The target is a bacterial metal-dependent hydrolase.

Target sequence: MITKKQMYTGEIHTFWGNPYRLHVIEQASPPQVWLGDEKTLIMQIQAGMDRDERKVLLEDWYRRQLKKVIPDFISHWEPVLGVHVKEWRVKKMKTRWGSCNIQAQRIWLNLELAQRPPKCLEYIVVHEMTHLLERYHNARFYRLMDSWMPDWRDYKELLK

Starting minibinder sequence: MSEKELFKDGKEISFKSPNGKLTLSSTVYEKEDGKTVYVVITAENEKGREAALVYKIDKNSVEEYKEALEKAEELEKNFK

Predicted starting complex, target first:
């Protein structure tokens, strides 16, 4: 079970590399998730929402947090790398942090990056965008990465 | 390590509400039972406030999906 999480108050959920304590509130109004004070993640639910519904609500919130910052990373790095990203998406991926379809100029970024420090997301964005210049993880790929993100290996290590 | 995933990765559509003041997103999450689908419809206003509707529907019911989208329009009426 990928999540041993039960979606109860007191449960720890990581966001941007920091632990947050889940606080579940039951109300009639539409469900919401937001950051509260003191490293608290507040989840407002309606009566009868079960674990799976709460999990979907939280995953959707994570996805939205990624979508708020990914465009800024892409627009910053496009001129630096001299490439254009036609399409990007957040995907729940099991075996990798991202992927690049070079022909489509499309990158995918793993939903779980919302749980890691933002620099890790930036690293993966640059990594996948670099594939628009070099398909394979060869000497040229690593020279390109070294030139625009000299510390990229630190973030790769954090993602192991 | 990694555990079984309860949901397949969802398909997502984003659009503006008719009055342009809300950004609406509809994401579909399919449960691994092959029968249950969750539709999450999220509204975000100009101030960054967010609200969501979560609907559990039968995978094969186009009518239930259309109902979920119609109820998302009510968020615009009640969302400041």
């Amino acid at each position: 079970m990928i999540t041993k999480k039960q979606m109860y108050t007191g449960e720890i959920h990581t966001f941007w590399g920091n632990p947050y304590r889940l606080h579940v509130i039951e109300q009639a109004s539409p469900p919401q998730v937001w950051l509260g004070d003191e490293k608290t993640l507040i989840m407002q639910i309606q009566a009868g929402m079960d674990r799976d519904e709460r999990k979907v609500l939280l995953e959707d919130w994570y996805r939205r947090q990624l979508k708020k910052v990914i465009p800024d990373f892409i627009s910053h790095w496009e001129p630096v790398l001299g490439v254009h990203v036609k399409e990007w998406r957040v995907k729940k991926m099991k075996t990798r942090w991202g992927s690049c379809n070079i022909q489509a100029q499309r990158i995918w970024l793993n939903l779980e990056l919302a749980q890691r420090p933002p620099k890790c997301l930036e690293y993966i964005v640059v990594h996948e965008m670099t594939h628009l210049l070099e398909r394979y993880h060869n000497a040229r790929f690593y020279r390109l990465m070294d030139s625009w993100m000299p510390d990229w290996r630190d973030y790769k290590e954090l993602l192991k | 390590m990694s555990e079984k995933e309860l949901f397949k990765d969802g398909k997502e559509i984003s659009f503006k509400s008719p009055n342009g003041k809300l950004t609406l997103s509809s994401t579909v999450y399919e449960k691994e039972d092959g029968k249950t689908v969750y539709v999450v419809i999220t509204a975000e206003n100009e101030k960054g406030r967010e609200a969501a509707l979560v609907y559990k529907i039968d995978k094969n019911s186009v009518e239930e999906y259309k109902e979920a989208l119609e109820k998302a329009e009510e968020l615009e009426k009640n969302f400041k």

Every structure and every change in binding described here is a computed prediction, not a measurement.

## Step 1: Position 5

Q: The first swap takes binder glutamate 5 to proline. Glu5 sits in the first helix and has no lasting contact with the target. What happens?

A: Predicted binding stays about the same, so the starting design remains the parent sequence, on which new swaps are made. Pro5 is also off the interface, which probably explains the result. Elsewhere, binder Tyr29 now rests against target Arg63.

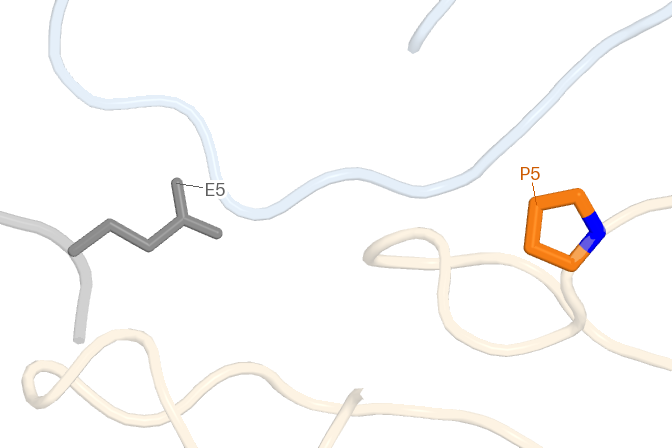
Glutamate 5 to proline, with the old side chain gray and the new one orange; target residues, blue in the close-ups, are too distant to appear here. Throughout, dashed lines are the polar contacts of just the one model drawn; the text goes by what most predictions agree on, which may be fewer bonds.

## Step 2: Positions 3, 9 and 52

Q: What if we change glutamate 3 to leucine, aspartate 9 to proline and alanine 52 to serine? Helical Glu3 is off the interface, loop residue Asp9 grazes target Lys91 and Lys92, and Ala52, in strand 4, shares a backbone hydrogen bond with target Pro31.

A: The variant ranks level with the parent sequence and is set aside. Ser52 keeps the backbone bond and adds a hydrogen bond to target Arg64, while Leu3 and Pro9 make no steady contact. An extra bond need not bring a net gain.

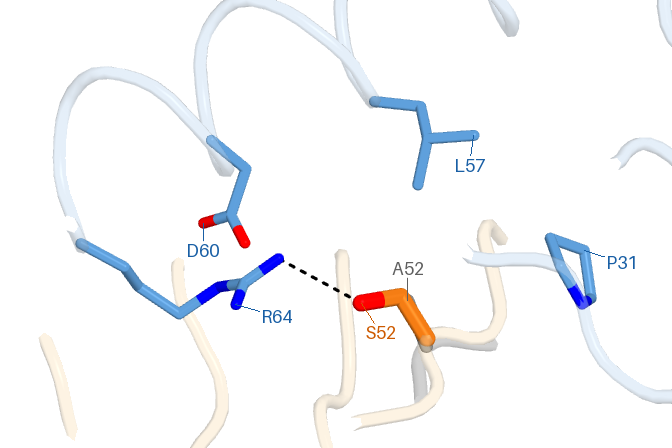
Alanine 52 to serine, beside target Pro31, Leu57, Asp60 and Arg64.

## Step 3: Position 9

Q: Binder Asp9 only brushes the target's lysines. What does aspartate 9 to phenylalanine do?

A: The modelled interaction hardly changes, and the swap is dropped. The ring finds no stable partner on the target.

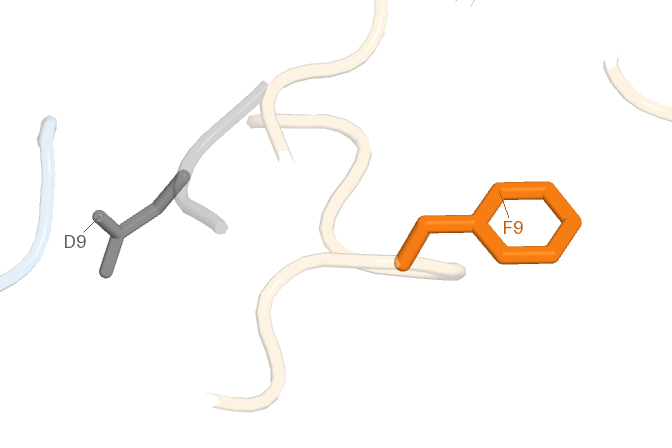
Aspartate 9 to phenylalanine, with no target residue near enough to draw.

## Step 4: Positions 3, 52 and 54

Q: Now take glutamate 3 to glutamine, alanine 52 to leucine and valine 54 to glutamate. Glu3 has no target partner, Ala52 bonds to target Pro31, and Val54, also in strand 4, lies against target Met49, Glu53 and Leu57. Your guess?

A: Predicted binding is far weaker, and the binder cannot be placed reliably. The parent sequence stays. A plausible cause is the charge of Glu54, pushed into a partly hydrophobic patch beside target Glu53, though the bulk of Leu52 may contribute.

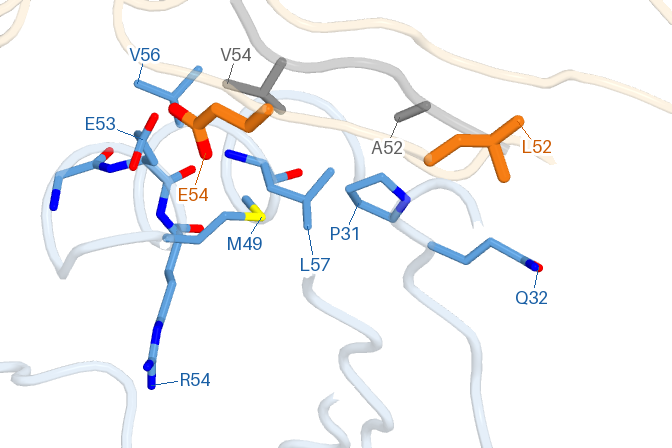
Valine 54 to glutamate and alanine 52 to leucine, laid onto the earlier pose near target Pro31, Met49, Glu53 and Leu57.

## Step 5: Position 5

Q: Glutamate 5 to lysine reverses a charge in the binder's first helix, at a site without steady target contact. Does it matter?

A: Expected affinity is essentially unchanged, and the swap is not kept. Like proline, lysine makes no lasting contact here, suggesting a tolerant position.

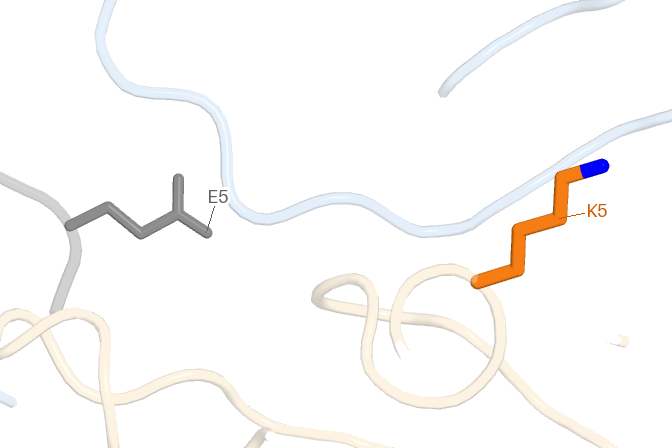
Glutamate 5 to lysine, with no target residue within drawing range.

## Step 6: Positions 5, 6 and 42

Q: Suppose glutamate 5 to lysine comes with leucine 6 to tryptophan and threonine 42 to isoleucine. The first two sites are off the interface, while Thr42, in strand 3, hydrogen-bonds to target Asp60 and Arg64 and leans on that arginine. What follows?

A: The design ranks lower, has no dependable pose and is discarded. Lys5 was neutral alone, so suspicion falls on the others. Isoleucine may fit poorly between the charged target residues, or tryptophan may disturb the binder's fold.

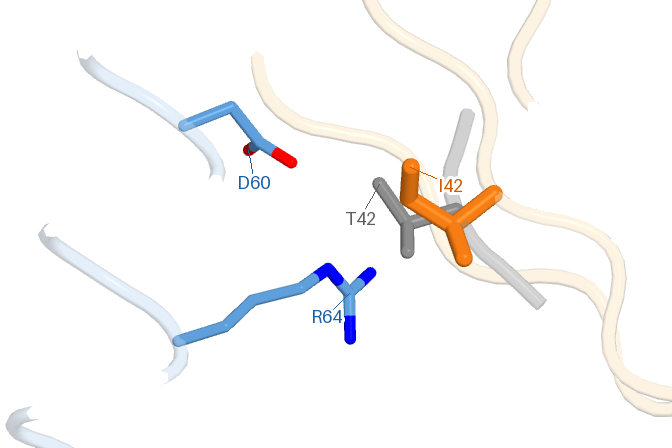
Threonine 42 to isoleucine, beside target Asp60 and Arg64.

## Step 7: Positions 4, 38 and 52

Q: How about lysine 4 to tyrosine, tyrosine 38 to glutamine and alanine 52 to proline? Lys4 has no target partner, Tyr38 in strand 3 covers target Asp52, Glu53 and Val56, and binder Ala52 pairs with the backbone of target Pro31.

A: This set is expected to reduce affinity sharply and is rejected. No trustworthy pose emerges. Proline lacks a backbone NH and suits strands poorly, while glutamine gives up a broad aromatic surface, so either could be responsible.

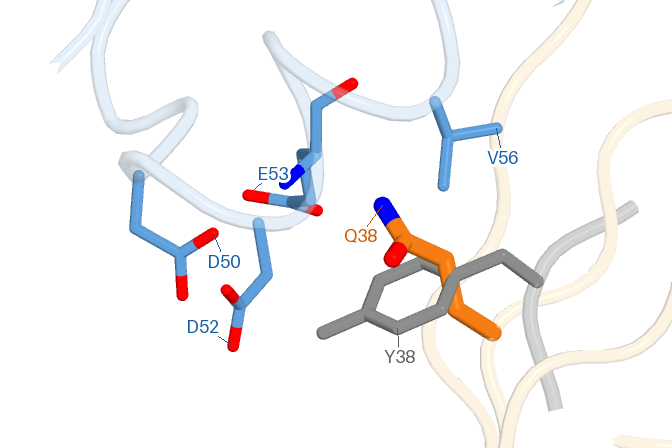
Tyrosine 38 to glutamine, near target Asp50, Asp52, Glu53 and Val56.

## Step 8: Positions 4, 7 and 12

Q: Consider lysine 4 to asparagine, phenylalanine 7 to tyrosine and glutamate 12 to alanine. The two helix residues make no steady target contact, and loop residue Glu12 lies against target Lys67 in a salt bridge. Which way does it go?

A: The modelled interaction gets weaker and the pose becomes uncertain, so the parent sequence stands. Losing the salt bridge is a likely reason, although the helix swaps cannot be excluded.

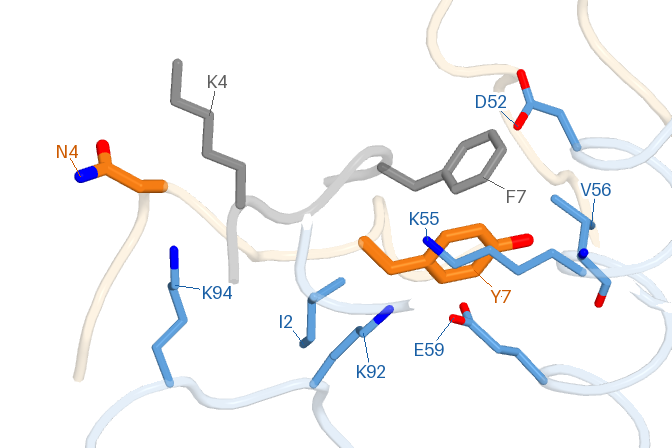
Phenylalanine 7 to tyrosine and lysine 4 to asparagine, laid onto the earlier pose with target residues including Lys55, Val56, Glu59 and Lys92.

## Step 9: Position 54

Q: Binder Val54 touches target Met49, Glu53 and Leu57. What does one more carbon do, in valine 54 to isoleucine?

A: It ranks about the same, and valine stays. Ile54 touches only target Leu57, and binder Leu75 loses contact with target Pro30. The site seems to accept either branched hydrophobic residue.

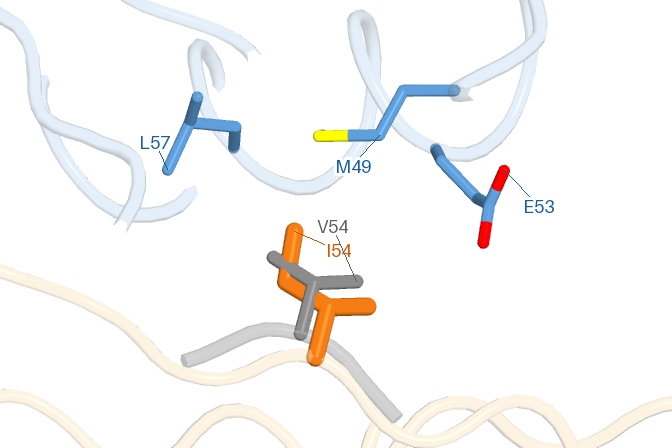
Valine 54 to isoleucine, beside target Met49, Glu53 and Leu57.

## Step 10: Position 9

Q: Return to the binder loop where Asp9 skims target Lys91 and Lys92. What comes of aspartate 9 to proline on its own?

A: Predicted binding is stronger, and Pro9 enters the parent sequence. It makes no steady contact, but the pose shifts and binder Lys31 loses its salt bridge to target Asp52. The contacts do not explain the gain. Proline may restrain the loop as phenylalanine could not, an effect perhaps offset by its companions in step 2.

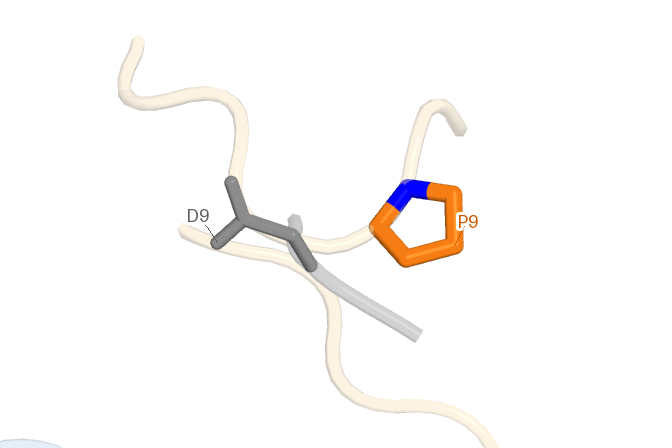
Aspartate 9 to proline, with no target residue close enough to show.

## Step 11: Position 19

Q: Asn19 lies in a binder loop with no regular target partner. What would you expect from asparagine 19 to aspartate?

A: The swap is predicted to diminish binding and is left behind. Asp19 also stays off the target, while binder Leu75 loses contact with target Pro30. The effect is presumably indirect, since no local contact accounts for it.

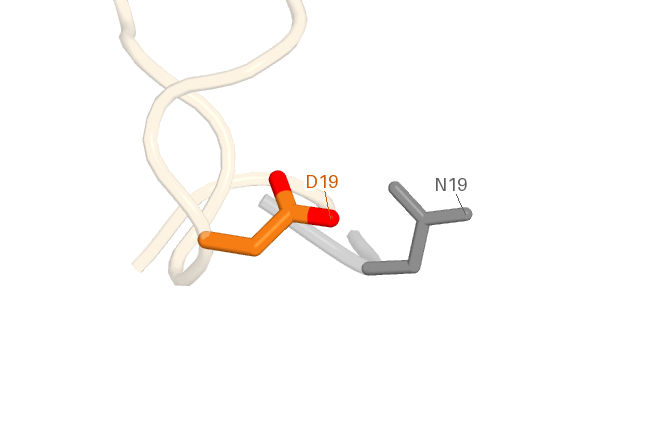
Asparagine 19 to aspartate, with the target too distant to draw.

## Step 12: Positions 24, 52 and 78

Q: Next come leucine 24 to phenylalanine, alanine 52 to serine and asparagine 78 to tyrosine. Leu24 in strand 2 and Asn78 in helix 2 lack steady target contacts, and Ala52 has its backbone bond to target Pro31. What is the result?

A: The variant ranks higher, and all three swaps join the parent sequence. Tyr78 lies against target Ser29 and Pro30 and hydrogen-bonds to target Gln32. Ser52 keeps the backbone bond, Phe24 stays off the interface, and binder Glu50 gains a salt bridge to target Lys68. The tyrosine's reach is an attractive explanation, but it is never tested alone.

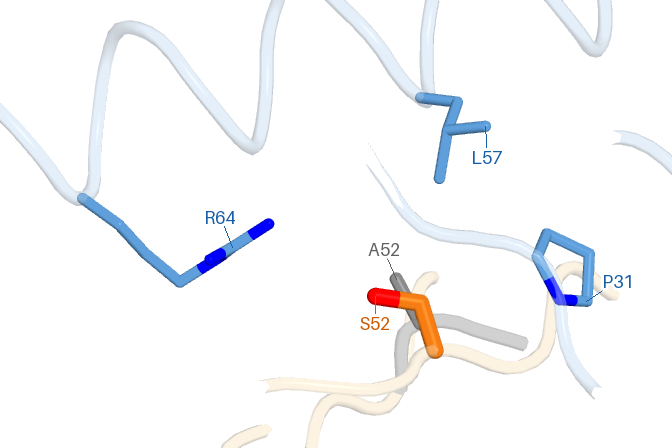
Alanine 52 to serine, near target Pro31, Leu57 and Arg64.

## Step 13: Positions 50, 54 and 75

Q: What about glutamate 50 to tryptophan, valine 54 to alanine and leucine 75 to methionine? Glu50, in strand 4, forms salt bridges with target Arg64 and Lys68. Val54 meets target Met49, Glu53 and Leu57, and Leu75, in helix 2, touches target Pro30.

A: The modelled interaction gets much weaker, with no reliable placement, and nothing is kept. Removing a charge partner and shrinking a hydrophobic contact could both be costly, but their effects cannot be separated here.

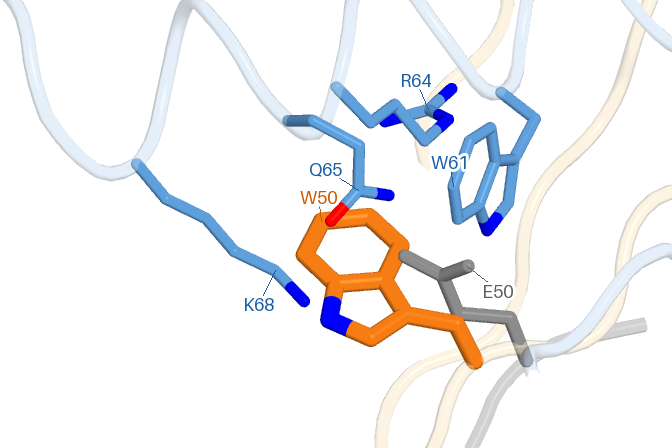
Glutamate 50 to tryptophan, among target Trp61, Arg64, Gln65 and Lys68.

## Step 14: Positions 38, 50 and 52

Q: Try tyrosine 38 to phenylalanine, glutamate 50 to leucine and serine 52 to tyrosine. Tyr38 covers target Asp52, Glu53 and Val56, Glu50 pairs with target Arg64 and Lys68, and Ser52 bonds to target Pro31. How does the design fare?

A: It ranks far lower, so the parent sequence holds. Phe38 keeps the same packing, and Tyr52 retains the backbone bond while spreading over target Pro31, Gln32, Val33, Leu57 and Asp60. Binder Glu12 and Arg49 gain polar links to target Arg64 and Gln32, respectively. Leu50, however, touches target Arg64 without any salt bridge. Lost charge pairing, or crowding by Tyr52, may outweigh the added contacts.

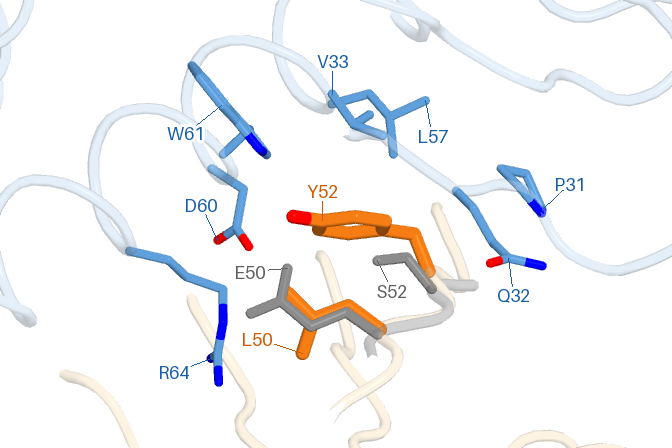
Serine 52 to tyrosine and glutamate 50 to leucine, with target residues including Pro31, Gln32, Leu57, Asp60 and Arg64.

## Step 15: Positions 12, 40 and 44

Q: Here we swap glutamate 12 to arginine, valine 40 to alanine and glutamate 44 to isoleucine. Glu12 pairs with target Lys67. In strand 3, Val40 sits on target Val56 and Asp60, and Glu44 just reaches target Lys68. What happens?

A: Together they are predicted to diminish binding greatly, and are dropped. Arg12 forms a salt bridge with target Asp60 but sits near the target's positive Arg63 and Lys67. Ala40 loses target Val56, which binder Val54 now touches, and Ile44 has no partner. Repulsion and thinner packing may share the blame.

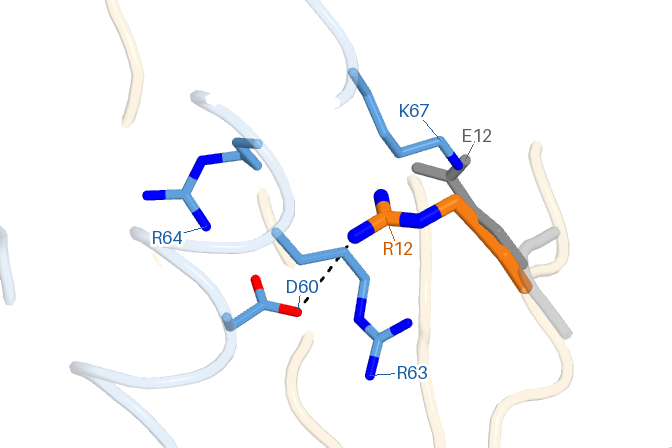
Glutamate 12 to arginine, near target Asp60, Arg63, Arg64 and Lys67.

## Step 16: Position 29

Q: Binder Tyr29, in strand 2, rests on target Val56 and Asp60 and hydrogen-bonds to target Asp60 and Arg63. What does tyrosine 29 to lysine do?

A: Predicted binding is much weaker, so tyrosine stays. Lys29 keeps only the contact with target Val56, forming no salt bridge with the nearby acids. New contacts from binder Thr27 to target Asp60 and binder Val40 to target Leu57 do not compensate. This lone swap suggests that the site needs the packing and hydrogen bonding that tyrosine supplies together.

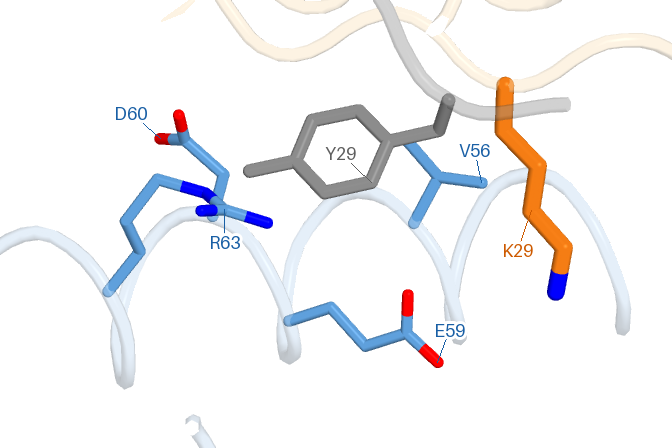
Tyrosine 29 to lysine, beside target Val56, Glu59, Asp60 and Arg63.

## Step 17: Positions 40, 50 and 52

Q: What do you make of valine 40 to isoleucine, glutamate 50 to aspartate and serine 52 to isoleucine? Val40 touches target Val56 and Asp60, Glu50 bridges to target Arg64 and Lys68, and Ser52 bonds to target Pro31.

A: The combination is expected to reduce affinity severely, gives no credible pose and is discarded. Aspartate keeps the charge but may lack the reach, and the isoleucines may crowd the interface.

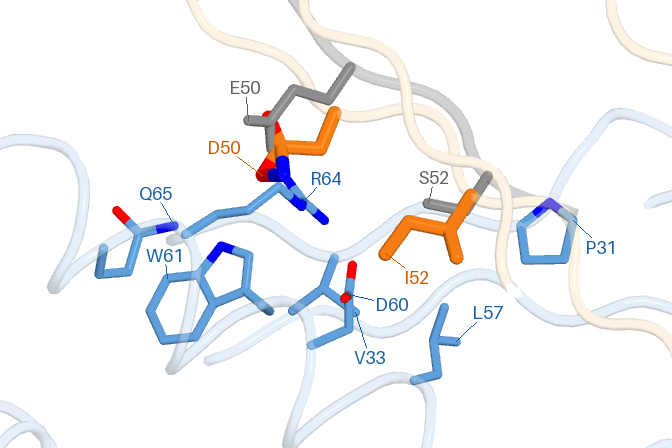
Serine 52 to isoleucine and glutamate 50 to aspartate, with target residues including Pro31, Leu57, Asp60 and Arg64.

## Step 18: Position 11

Q: Binder Lys11 sits in a loop, close to the similarly charged target Arg89. What follows from lysine 11 to tyrosine?

A: This swap is expected to enhance affinity greatly, and it joins the parent sequence. Tyr11 nestles against target Arg89 and Trp108. Binder Glu12 and Thr27 gain polar links to target Arg63, and binder Val54 reaches target Val56, although binder Glu50 loses its bridge to target Lys68. The gain probably comes from both relieving repulsion and adding aromatic packing.

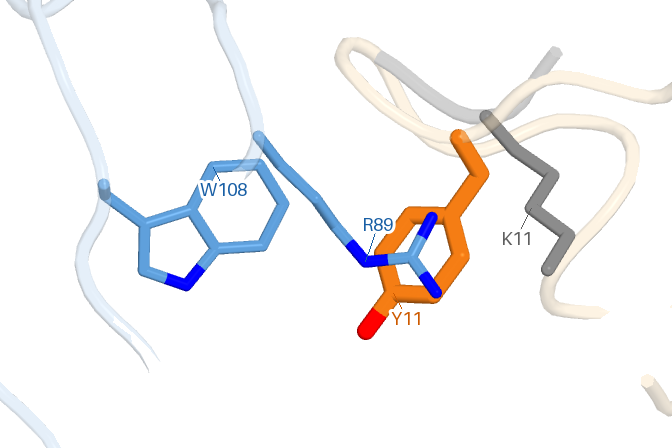
Lysine 11 to tyrosine, beside target Arg89 and Trp108.

## Step 19: Position 42

Q: Binder Thr42 hydrogen-bonds to target Asp60 and leans on target Arg64. How does threonine 42 to tyrosine compare?

A: The modelled interaction is about as strong as before, and threonine stays. Tyr42 touches target Arg64 but gives up the bond to Asp60. Nearby contacts rearrange: target Arg63 trades its bonds with binder Glu12 and Thr27 for one with binder Tyr29, and binder Ser52 bonds to target Arg64. Gains and losses appear to cancel.

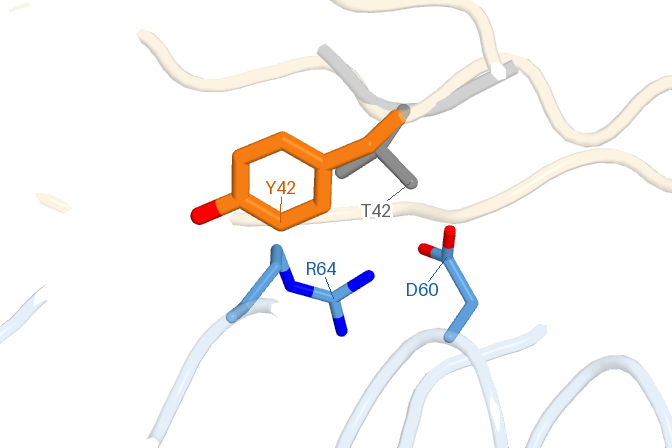
Threonine 42 to tyrosine, beside target Asp60 and Arg64.

## What this target wants

The best design comes from step 18 and ranks far higher than the start. It carries aspartate 9 to proline, lysine 11 to tyrosine, leucine 24 to phenylalanine, alanine 52 to serine and asparagine 78 to tyrosine.

Final sequence: MSEKELFKPGYEISFKSPNGKLTFSSTVYEKEDGKTVYVVITAENEKGREASLVYKIDKNSVEEYKEALEKAEELEKYFK

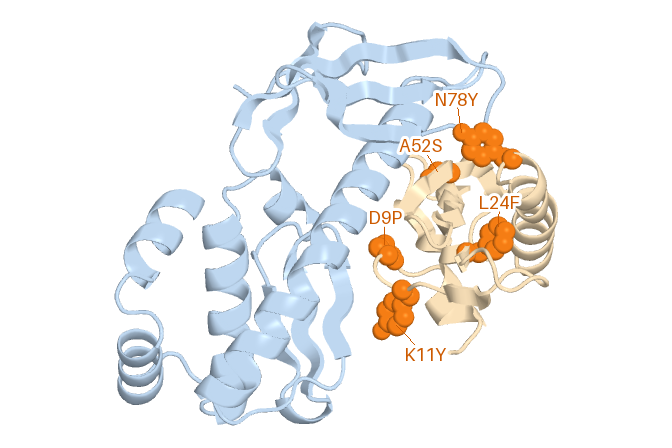
The final complex, with the target pale blue, the binder pale orange and the side chains that differ from the start as orange spheres.

The predictions favor a binder sheet laid against the target helix that runs through Asp52 to Lys68. Binder Tyr29, Tyr38, Val40 and Val54 gather around target Val56, with Tyr29 also hydrogen-bonding to target Asp60. Aromatic rings suit positions 29 and 38, and modest branched hydrophobic residues suit 40 and 54. Glutamates at binder positions 12 and 50 complement the target's Arg63, Arg64 and Lys67, while position 42 accepts threonine or tyrosine.

At the edges, single swaps support a proline at binder position 9 and a tyrosine at 11, facing target Arg89 and Trp108. The target loop from Ser29 to Pro31 is met by binder Leu75, Tyr78 and a small residue at 52, alanine or serine, whose backbone supplies a hydrogen bond.

The predictions argue most directly against lysine at binder positions 11 and 29 and aspartate at 19. With less certainty, because these swaps come in groups, they also disfavor arginine at 12, a charge at 54, bulk or proline at 52, alanine at 40 or 54, and replacing Glu50.